# Editing a nanobody against an MmcQ/YjbR family protein

The starting design is a 119-residue nanobody, modelled with all three CDR loops against its target, an MmcQ/YjbR family DNA-binding protein from Stomatobaculum longum.

Target sequence: MTRQELFVLAQQKYGTAPEYPWQDDNAVLRRKDNEKWYAVVLKVAASKLGLTETGEIELLNVKCDPVLLASLRTQAGYFPAYHMNKEKWLSVCLGAPALDAAIADLLALSYELTGPKKRG

Starting nanobody: QVKLQESGGGLVQPGGSLRLSCASSVPISIFFSLGWYRQAPGKQRELVAGINFNGKTNYADSVKGRFTISRDDAKNTVFLQMNSLTTEDTAVYYCNAIRLGDESEIHYWGQGTQVTVSS

Folding the sequences together gives this model.
Amino acid sequence: MTRQELFVLAQQKYGTAPEYPWQDDNAVLRRKDNEKWYAVVLKVAASKLGLTETGEIELLNVKCDPVLLASLRTQAGYFPAYHMNKEKWLSVCLGAPALDAAIADLLALSYELTGPKKRG
Amino acid sequence: QVKLQESGGGLVQPGGSLRLSCASSVPISIFFSLGWYRQAPGKQRELVAGINFNGKTNYADSVKGRFTISRDDAKNTVFLQMNSLTTEDTAVYYCNAIRLGDESEIHYWGQGTQVTVSS
């Protein structure tokens, strides 16, 4: 899933467009109702992730429950959240089609977890 | 506790140069972005220059080509080199650092340093 495909999905599902609050290519997806971030898209030098390849990698940061993120963050294509709380957020690589279904599910979970408090 | 301390401000003639420093009480590698803002009397605080975790820089149009932001992670310090200063650059300059919080930015500010460009 590319950055562009992710933004199309977010517009279709949640009616939100990317925002660029730092005057660079790093983007946020924000809930309309409470203005909380449910996704952050970062361009990161591969070397910052401990990788030997050159250039930049796009990461999607999403909010995730503790059990799921602990399970995923050691798997291929996942990282402890880059520049966000590693106990609440997870990084997943964009650009690999094999992760498309997982990314859609993780985006939906993050949207739910950042939503208004539900009555118990 | 994050503390940011600016230094290097002062009085300078038009066309002159100054170098501002911002010392951090914590490693600056923890910050998503670092930058310099300025506020002239009667005006809103405005972004002057920023540098992100990847080292990518951005500048206000009014300072492009004259100002250079840089960082030295070993010294926990951010710098602003200001060249070809004009009276329009007179302001209090603030160091700013950003961490990403759970759902929004967390900003840290220095107390400011005065830069006065006097004709």
């Amino acid at each position: 899933m590319t950055r562009q495909e992710l933004f199309v999905l977010a517009q279709q599902k949640y009616g939100t467009a990317p925002e660029y609050p730092w005057q660079d290519d790093n983007a946020v997806l924000r809930r309309k109702d409470n203005e909380k971030w449910y996704a952050v898209v970062l361009k990161v030098a591969a070397s910052k992730l401990g990788l030997t390849e050159t250039g930049e990698i796009e990461l999607l940061n999403v909010k995730c429950d503790p059990v799921l993120l602990a399970s995923l963050r050691t798997q291929a294509g996942y990282f402890p959240a880059y520049h966000m709380n590693k106990e609440k957020w997870l990084s997943v690589c964009l650009g690999a089609p094999a992760l498309d279904a997982a990314i859609a599910d993780l985006l939906a979970l993050s949207y739910e977890l950042t939503g208004p408090k539900k009555r118990g | 506790q994050v503390k940011l301390q600016e230094s290097g401000g002062g009085l300078v003639q038009p066309g002159g140069s100054l170098r501002l420093s911002c010392a951090s009480s914590v490693p600056i590698s923890i910050f998503f972005s670092l930058g310099w803002y300025r506020q002239a009397p009667g005006k809103q605080r405005e972004l002057v220059a920023g540098i992100n975790f990847n080292g990518k820089t951005n500048y206000a149009d009014s300072v492009k080509g004259r100002f250079t932001i840089s960082r030295d992670d070993a010294k926990n310090t951010v710098f602003l080199q200001m060249n070809s200063l004009t009276t329009e650059d007179t302001a209090v300059y603030y160091c700013n650092a950003i961490r990403l919080g759970d759902e929004s930015e967390i900003h840290y500010w220095g107390q400011g340093t005065q830069v006065t460009v006097s004709s």

Numbering runs sequentially along each chain, not by an antibody scheme. In CDR1, F32 rests against target W22, N26, L42 and H83. CDR2 reaches target D24 and the strand from K43 to A45, while CDR3 meets target W22, K36, W37, M84, K88 and W89.

All structures and binding effects here are computed, and however plausible, none has been measured. Each candidate is an edited copy of the reference, the best design so far.

## D102→M

The predicted affinity conferred by D102→M falls far below that of the reference. In CDR3, D102 forms a salt bridge with target K88, and its backbone hydrogen-bonds to target W89. Uncharged methionine cannot form that bridge, which may explain why the candidate finds no reliable pose.

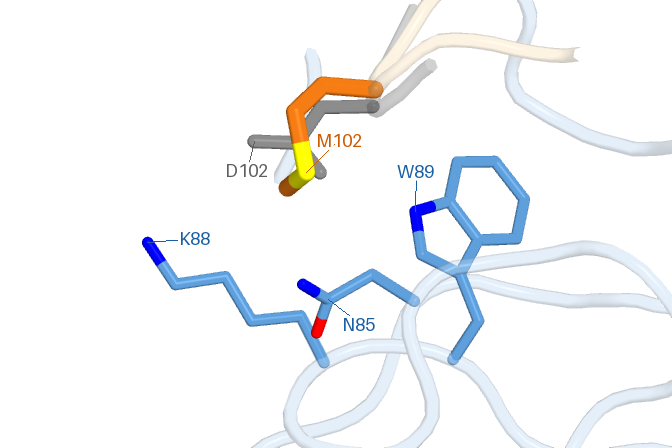
D102→M near target N85, K88 and W89, with the old side chain gray, the new one orange and the target blue. In every panel, a dashed line is a polar contact in that particular model; the text follows the consensus of the predictions, so the two can differ.

## N54→Q

The N54→Q substitution reduces predicted affinity. Both amides hydrogen-bond to target E56 and the backbone of K43 and A45, and both lie against V44. However, the neighboring binder F53 loses contact with target N26, so the longer side chain may displace CDR2.

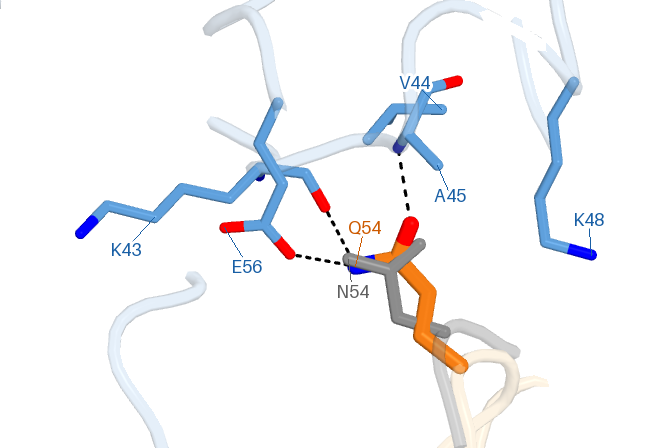
N54→Q beside target K43, V44, A45, K48 and E56.

## N52→A

The computed effect of N52→A on binding is strongly detrimental. N52, in CDR2, hydrogen-bonds to target D24. Alanine has no side-chain donor, and no dependable pose emerges, suggesting that this asparagine helps seat the loop.

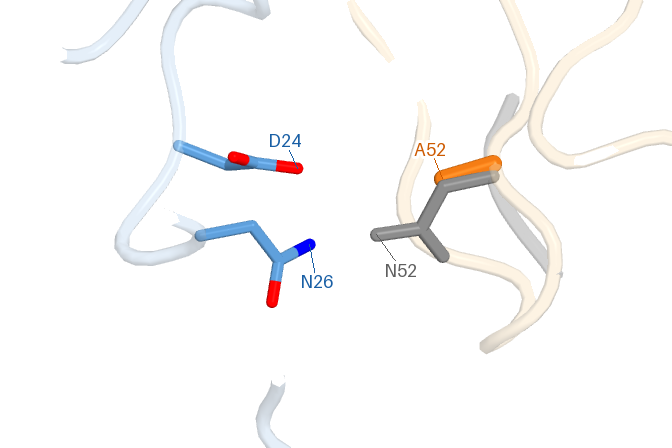
N52→A beside target D24 and N26.

## I98→L/D102→R

Under I98→L/D102→R, the interface is expected to become much weaker. The binder's I98 only grazes target W22, whereas arginine at 102 puts a positive charge where aspartate pairs with target K88. Repulsion is plausible, but the pose is uncertain and the edits cannot be separated.

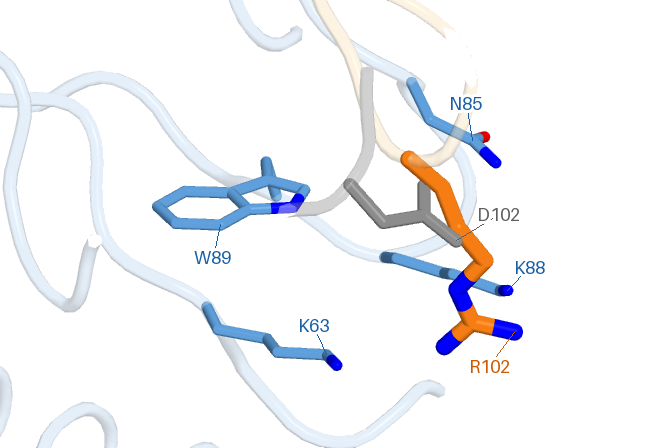
D102→R, laid onto the reference pose, with target K63, N85, K88 and W89.

## G101→N

The predicted affinity conferred by G101→N roughly equals that of the reference. This CDR3 glycine brushes target W37 and M84, the asparagine only M84. Binder D102 gains a hydrogen bond to target N85, while binder E103 loses its backbone bond to W37, perhaps an even trade. Glycine stays.

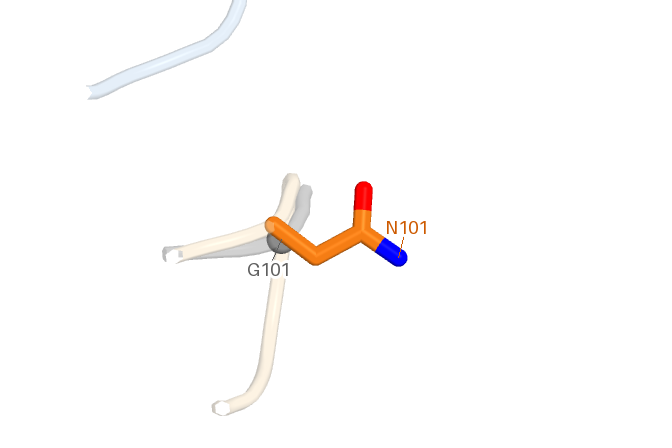
G101→N, with no target residue close enough to draw.

## G55→D/N58→F

The G55→D/N58→F substitutions enhance predicted affinity. In CDR2, G55 has no lasting contact, but aspartate forms a salt bridge with target K48. N58 only skims target W22 and Q23, whereas the phenylalanine ring lies against Q23.

Binder F53 also gains contact with target L42, while binder E103 loses its backbone bond to target W37 and its bridge to K63. Either edit could supply the gain, and both enter the reference.

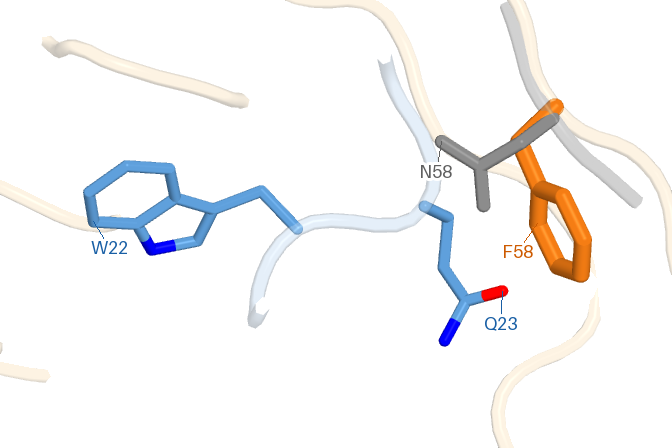
N58→F beside target W22 and Q23.

## S33→R

The computed effect of S33→R on binding is favorable. The short CDR1 serine makes no steady contact, while arginine hydrogen-bonds to target Q23. Its reach probably adds a bond without disturbing the others. R33 is carried forward.

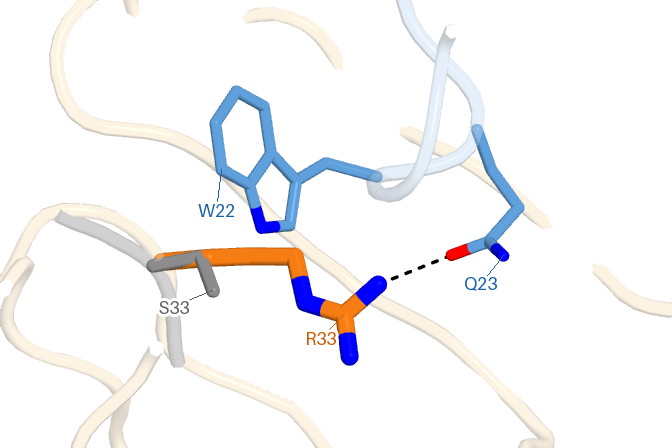
S33→R beside target W22 and Q23.

## D102→W

Under D102→W, the modelled interface becomes weaker. Tryptophan leans against target K88 and hydrogen-bonds to W89 through its backbone, and binder E103 regains its bridge to target K63. These contacts apparently cannot replace the aspartate's charge pairing with K88, so D102 stays.

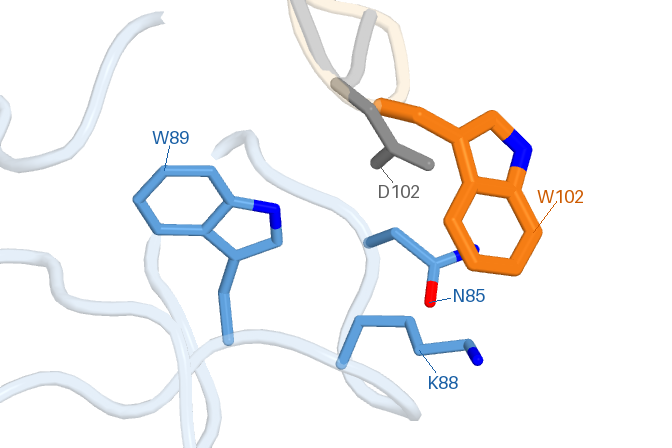
D102→W beside target N85, K88 and W89.

## F32→L

The predicted affinity conferred by F32→L about matches that of the reference. Leucine keeps contact with target W22 and H83 but not N26 or L42. Binder N54 loses its bond to target K43, and binder E105 its packing against W22. The contacts do not explain why this costs so little. F32 stays.

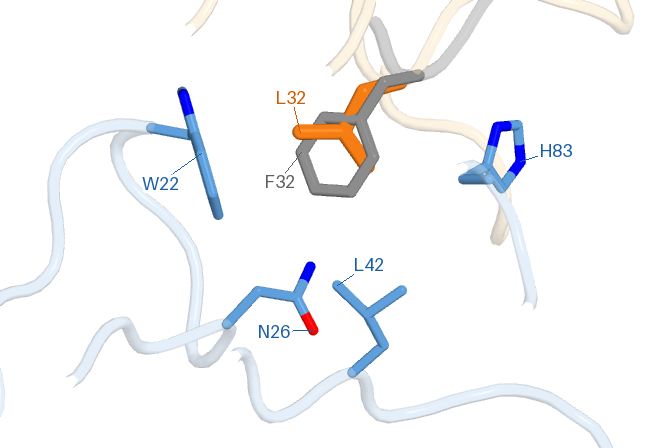
F32→L among target W22, N26, L42 and H83.

## E103→F/E105→N

The E103→F/E105→N substitutions are about neutral for predicted affinity. At CDR3 position 103, phenylalanine gives up the salt bridge to target K36 but nestles among K36, K63, W89 and T114. At 105, asparagine keeps the hydrogen bond and packing with target W22 and adds contact with W37. Broader packing may offset the lost bridge. Neither edit is kept.

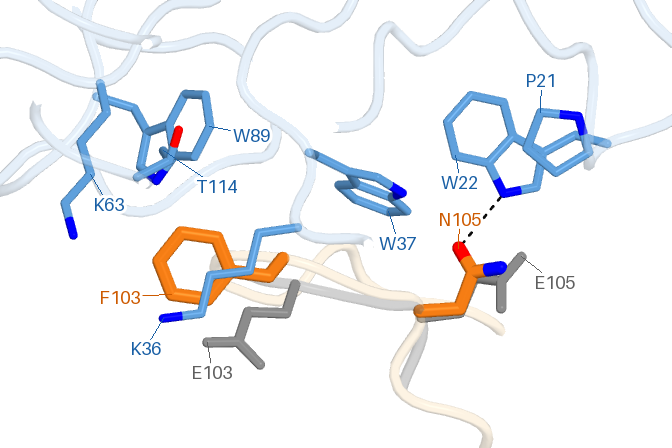
E103→F/E105→N with target P21, W22, K36, W37, K63, W89 and T114.

## S29→D

The computed effect of S29→D on binding is essentially neutral. Serine and aspartate alike only graze target H83, so this CDR1 position seems too peripheral for the charge to matter. The reference is unchanged.

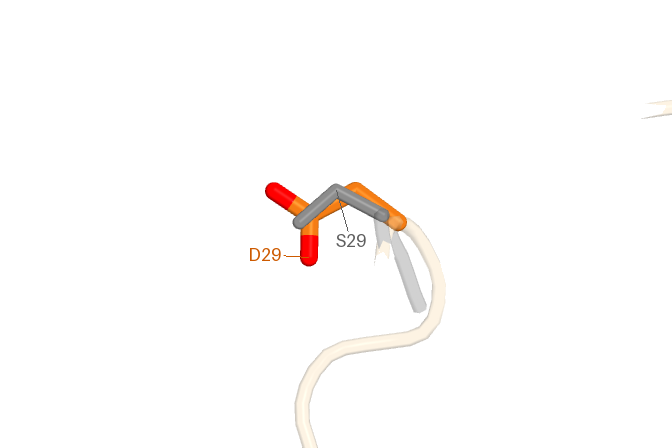
S29→D, with no target residue near enough to show.

## N52→Q

Under N52→Q, the interface is predicted to become far weaker. Glutamine still hydrogen-bonds to target D24, but binder N54 loses its contacts with target V44, A45 and E56. Added contacts from binder D102 to target N85, K88 and W89 do not compensate. Together with the alanine result, this suggests that position 52 needs both a donor and the right length.

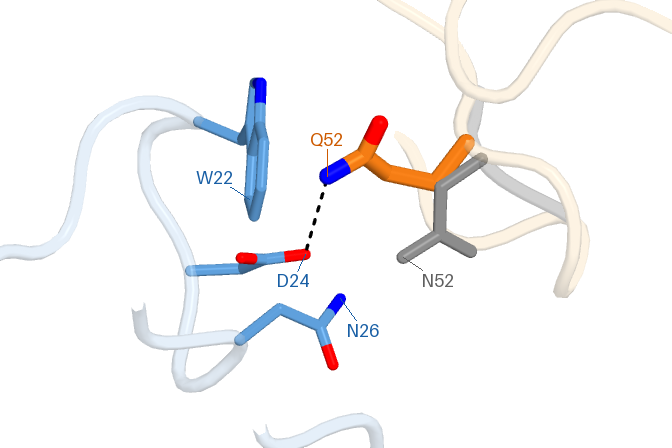
N52→Q beside target W22, D24 and N26.

## F53→D/D102→Q

The predicted affinity conferred by F53→D/D102→Q trails that of the reference. The F53 ring contacts target N26, L42, V44, Y82 and H83. Aspartate keeps only Y82 and H83 of these, hydrogen-bonding to both, and its backbone bonds to target K48. Glutamine at 102 reduces the bridge with target K88 to a hydrogen bond and packing.

Binder L100 and E103 gain contacts, but N54 leaves target V44, and binder D55 and K56 lose their bridges to target K48 and E56. Lost hydrophobic packing and lost charge pairing could both contribute.

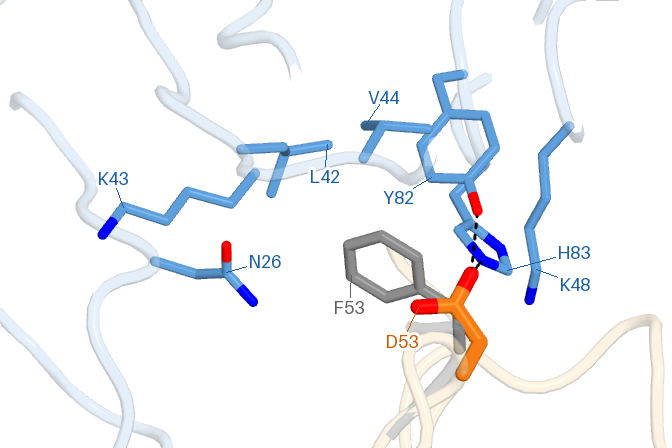
F53→D among target N26, L42, K43, V44, K48, Y82 and H83.

## S29→R/K56→N

The S29→R/K56→N substitutions leave predicted affinity about the same. Arginine, like serine, merely brushes target H83. Asparagine in CDR2 gives up the lysine's bridge to target E56, and binder N54 loses its bond to the target K43 backbone. The contacts show nothing that offsets these losses. Neither edit is kept.

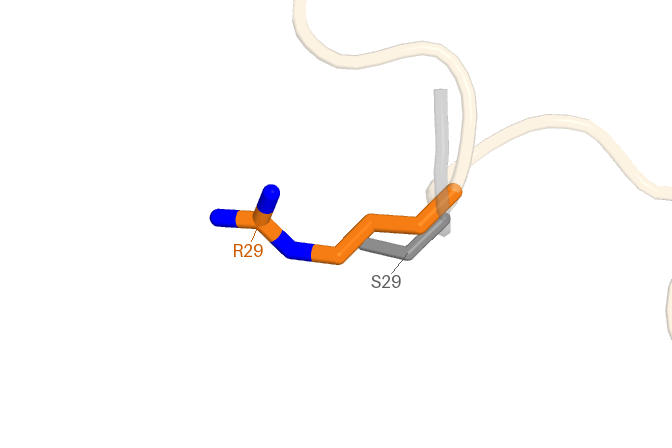
S29→R, with no target residue within drawing range.

## F58→S

The computed effect of F58→S on binding is detrimental. Serine hardly reaches target Q23, where the ring sits snugly. Binder R33 gains contacts with target W22, and binder E103 recovers its bridge to target K63, yet the candidate falls short. This supports a role for the ring itself, though it leaves the contribution of binder D55 unknown.

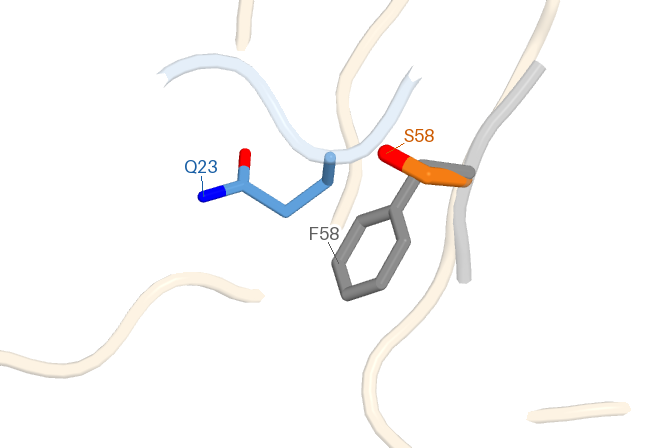
F58→S beside target Q23.

## K56→N

Under K56→N alone, the modelled interface becomes neither clearly stronger nor weaker. Again the bridge to target E56 disappears, along with the bond from binder N54 to target K43. Both therefore seem dispensable, perhaps because exposed polar groups can interact with water instead. K56 stays.

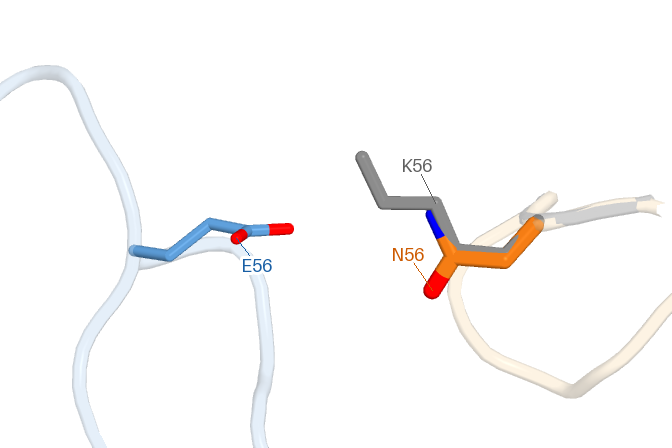
K56→N beside target E56.

## The final design

The best design overall carries S33→R/G55→D/N58→F. It is predicted to bind far better than the start, with a confidently modelled interface.

Final nanobody: QVKLQESGGGLVQPGGSLRLSCASSVPISIFFRLGWYRQAPGKQRELVAGINFNDKTFYADSVKGRFTISRDDAKNTVFLQMNSLTTEDTAVYYCNAIRLGDESEIHYWGQGTQVTVSS

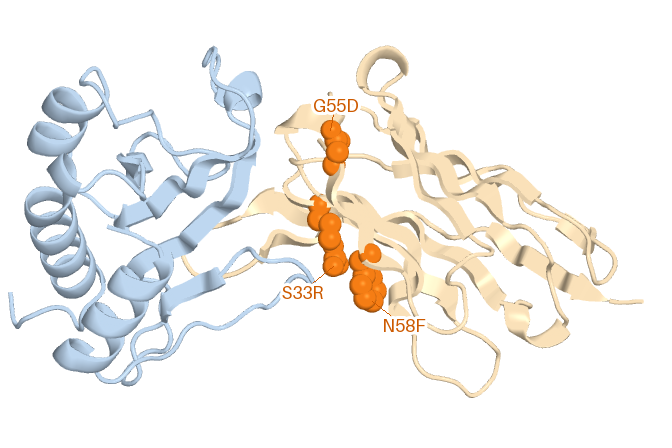
The final complex, target pale blue and binder pale orange, with side chains that differ from the start as orange spheres.

## What this target wants

The predictions favor asparagine at binder position 52, facing target D24, and aspartate at 102, facing target K88. Every candidate that replaces either fares worse. They also favor asparagine over the longer glutamine at 54, against the target strand from K43 to A45.

Around target Q23, they favor a long donor at binder position 33 and an aromatic ring at 58. Aspartate at 55 pairs with target K48, and phenylalanine at 53 covers the patch around target L42, V44 and Y82, though neither is tested alone. Binder L100, against target W22, W37 and M84, is never varied.

Binder positions 29, 32, 56 and 101 tolerate the edits tried, as do 103 and 105 together, with no predicted gain. The predictions argue against shortening or lengthening 52, lengthening 54, removing the negative charge at 102, and shrinking 58 to serine.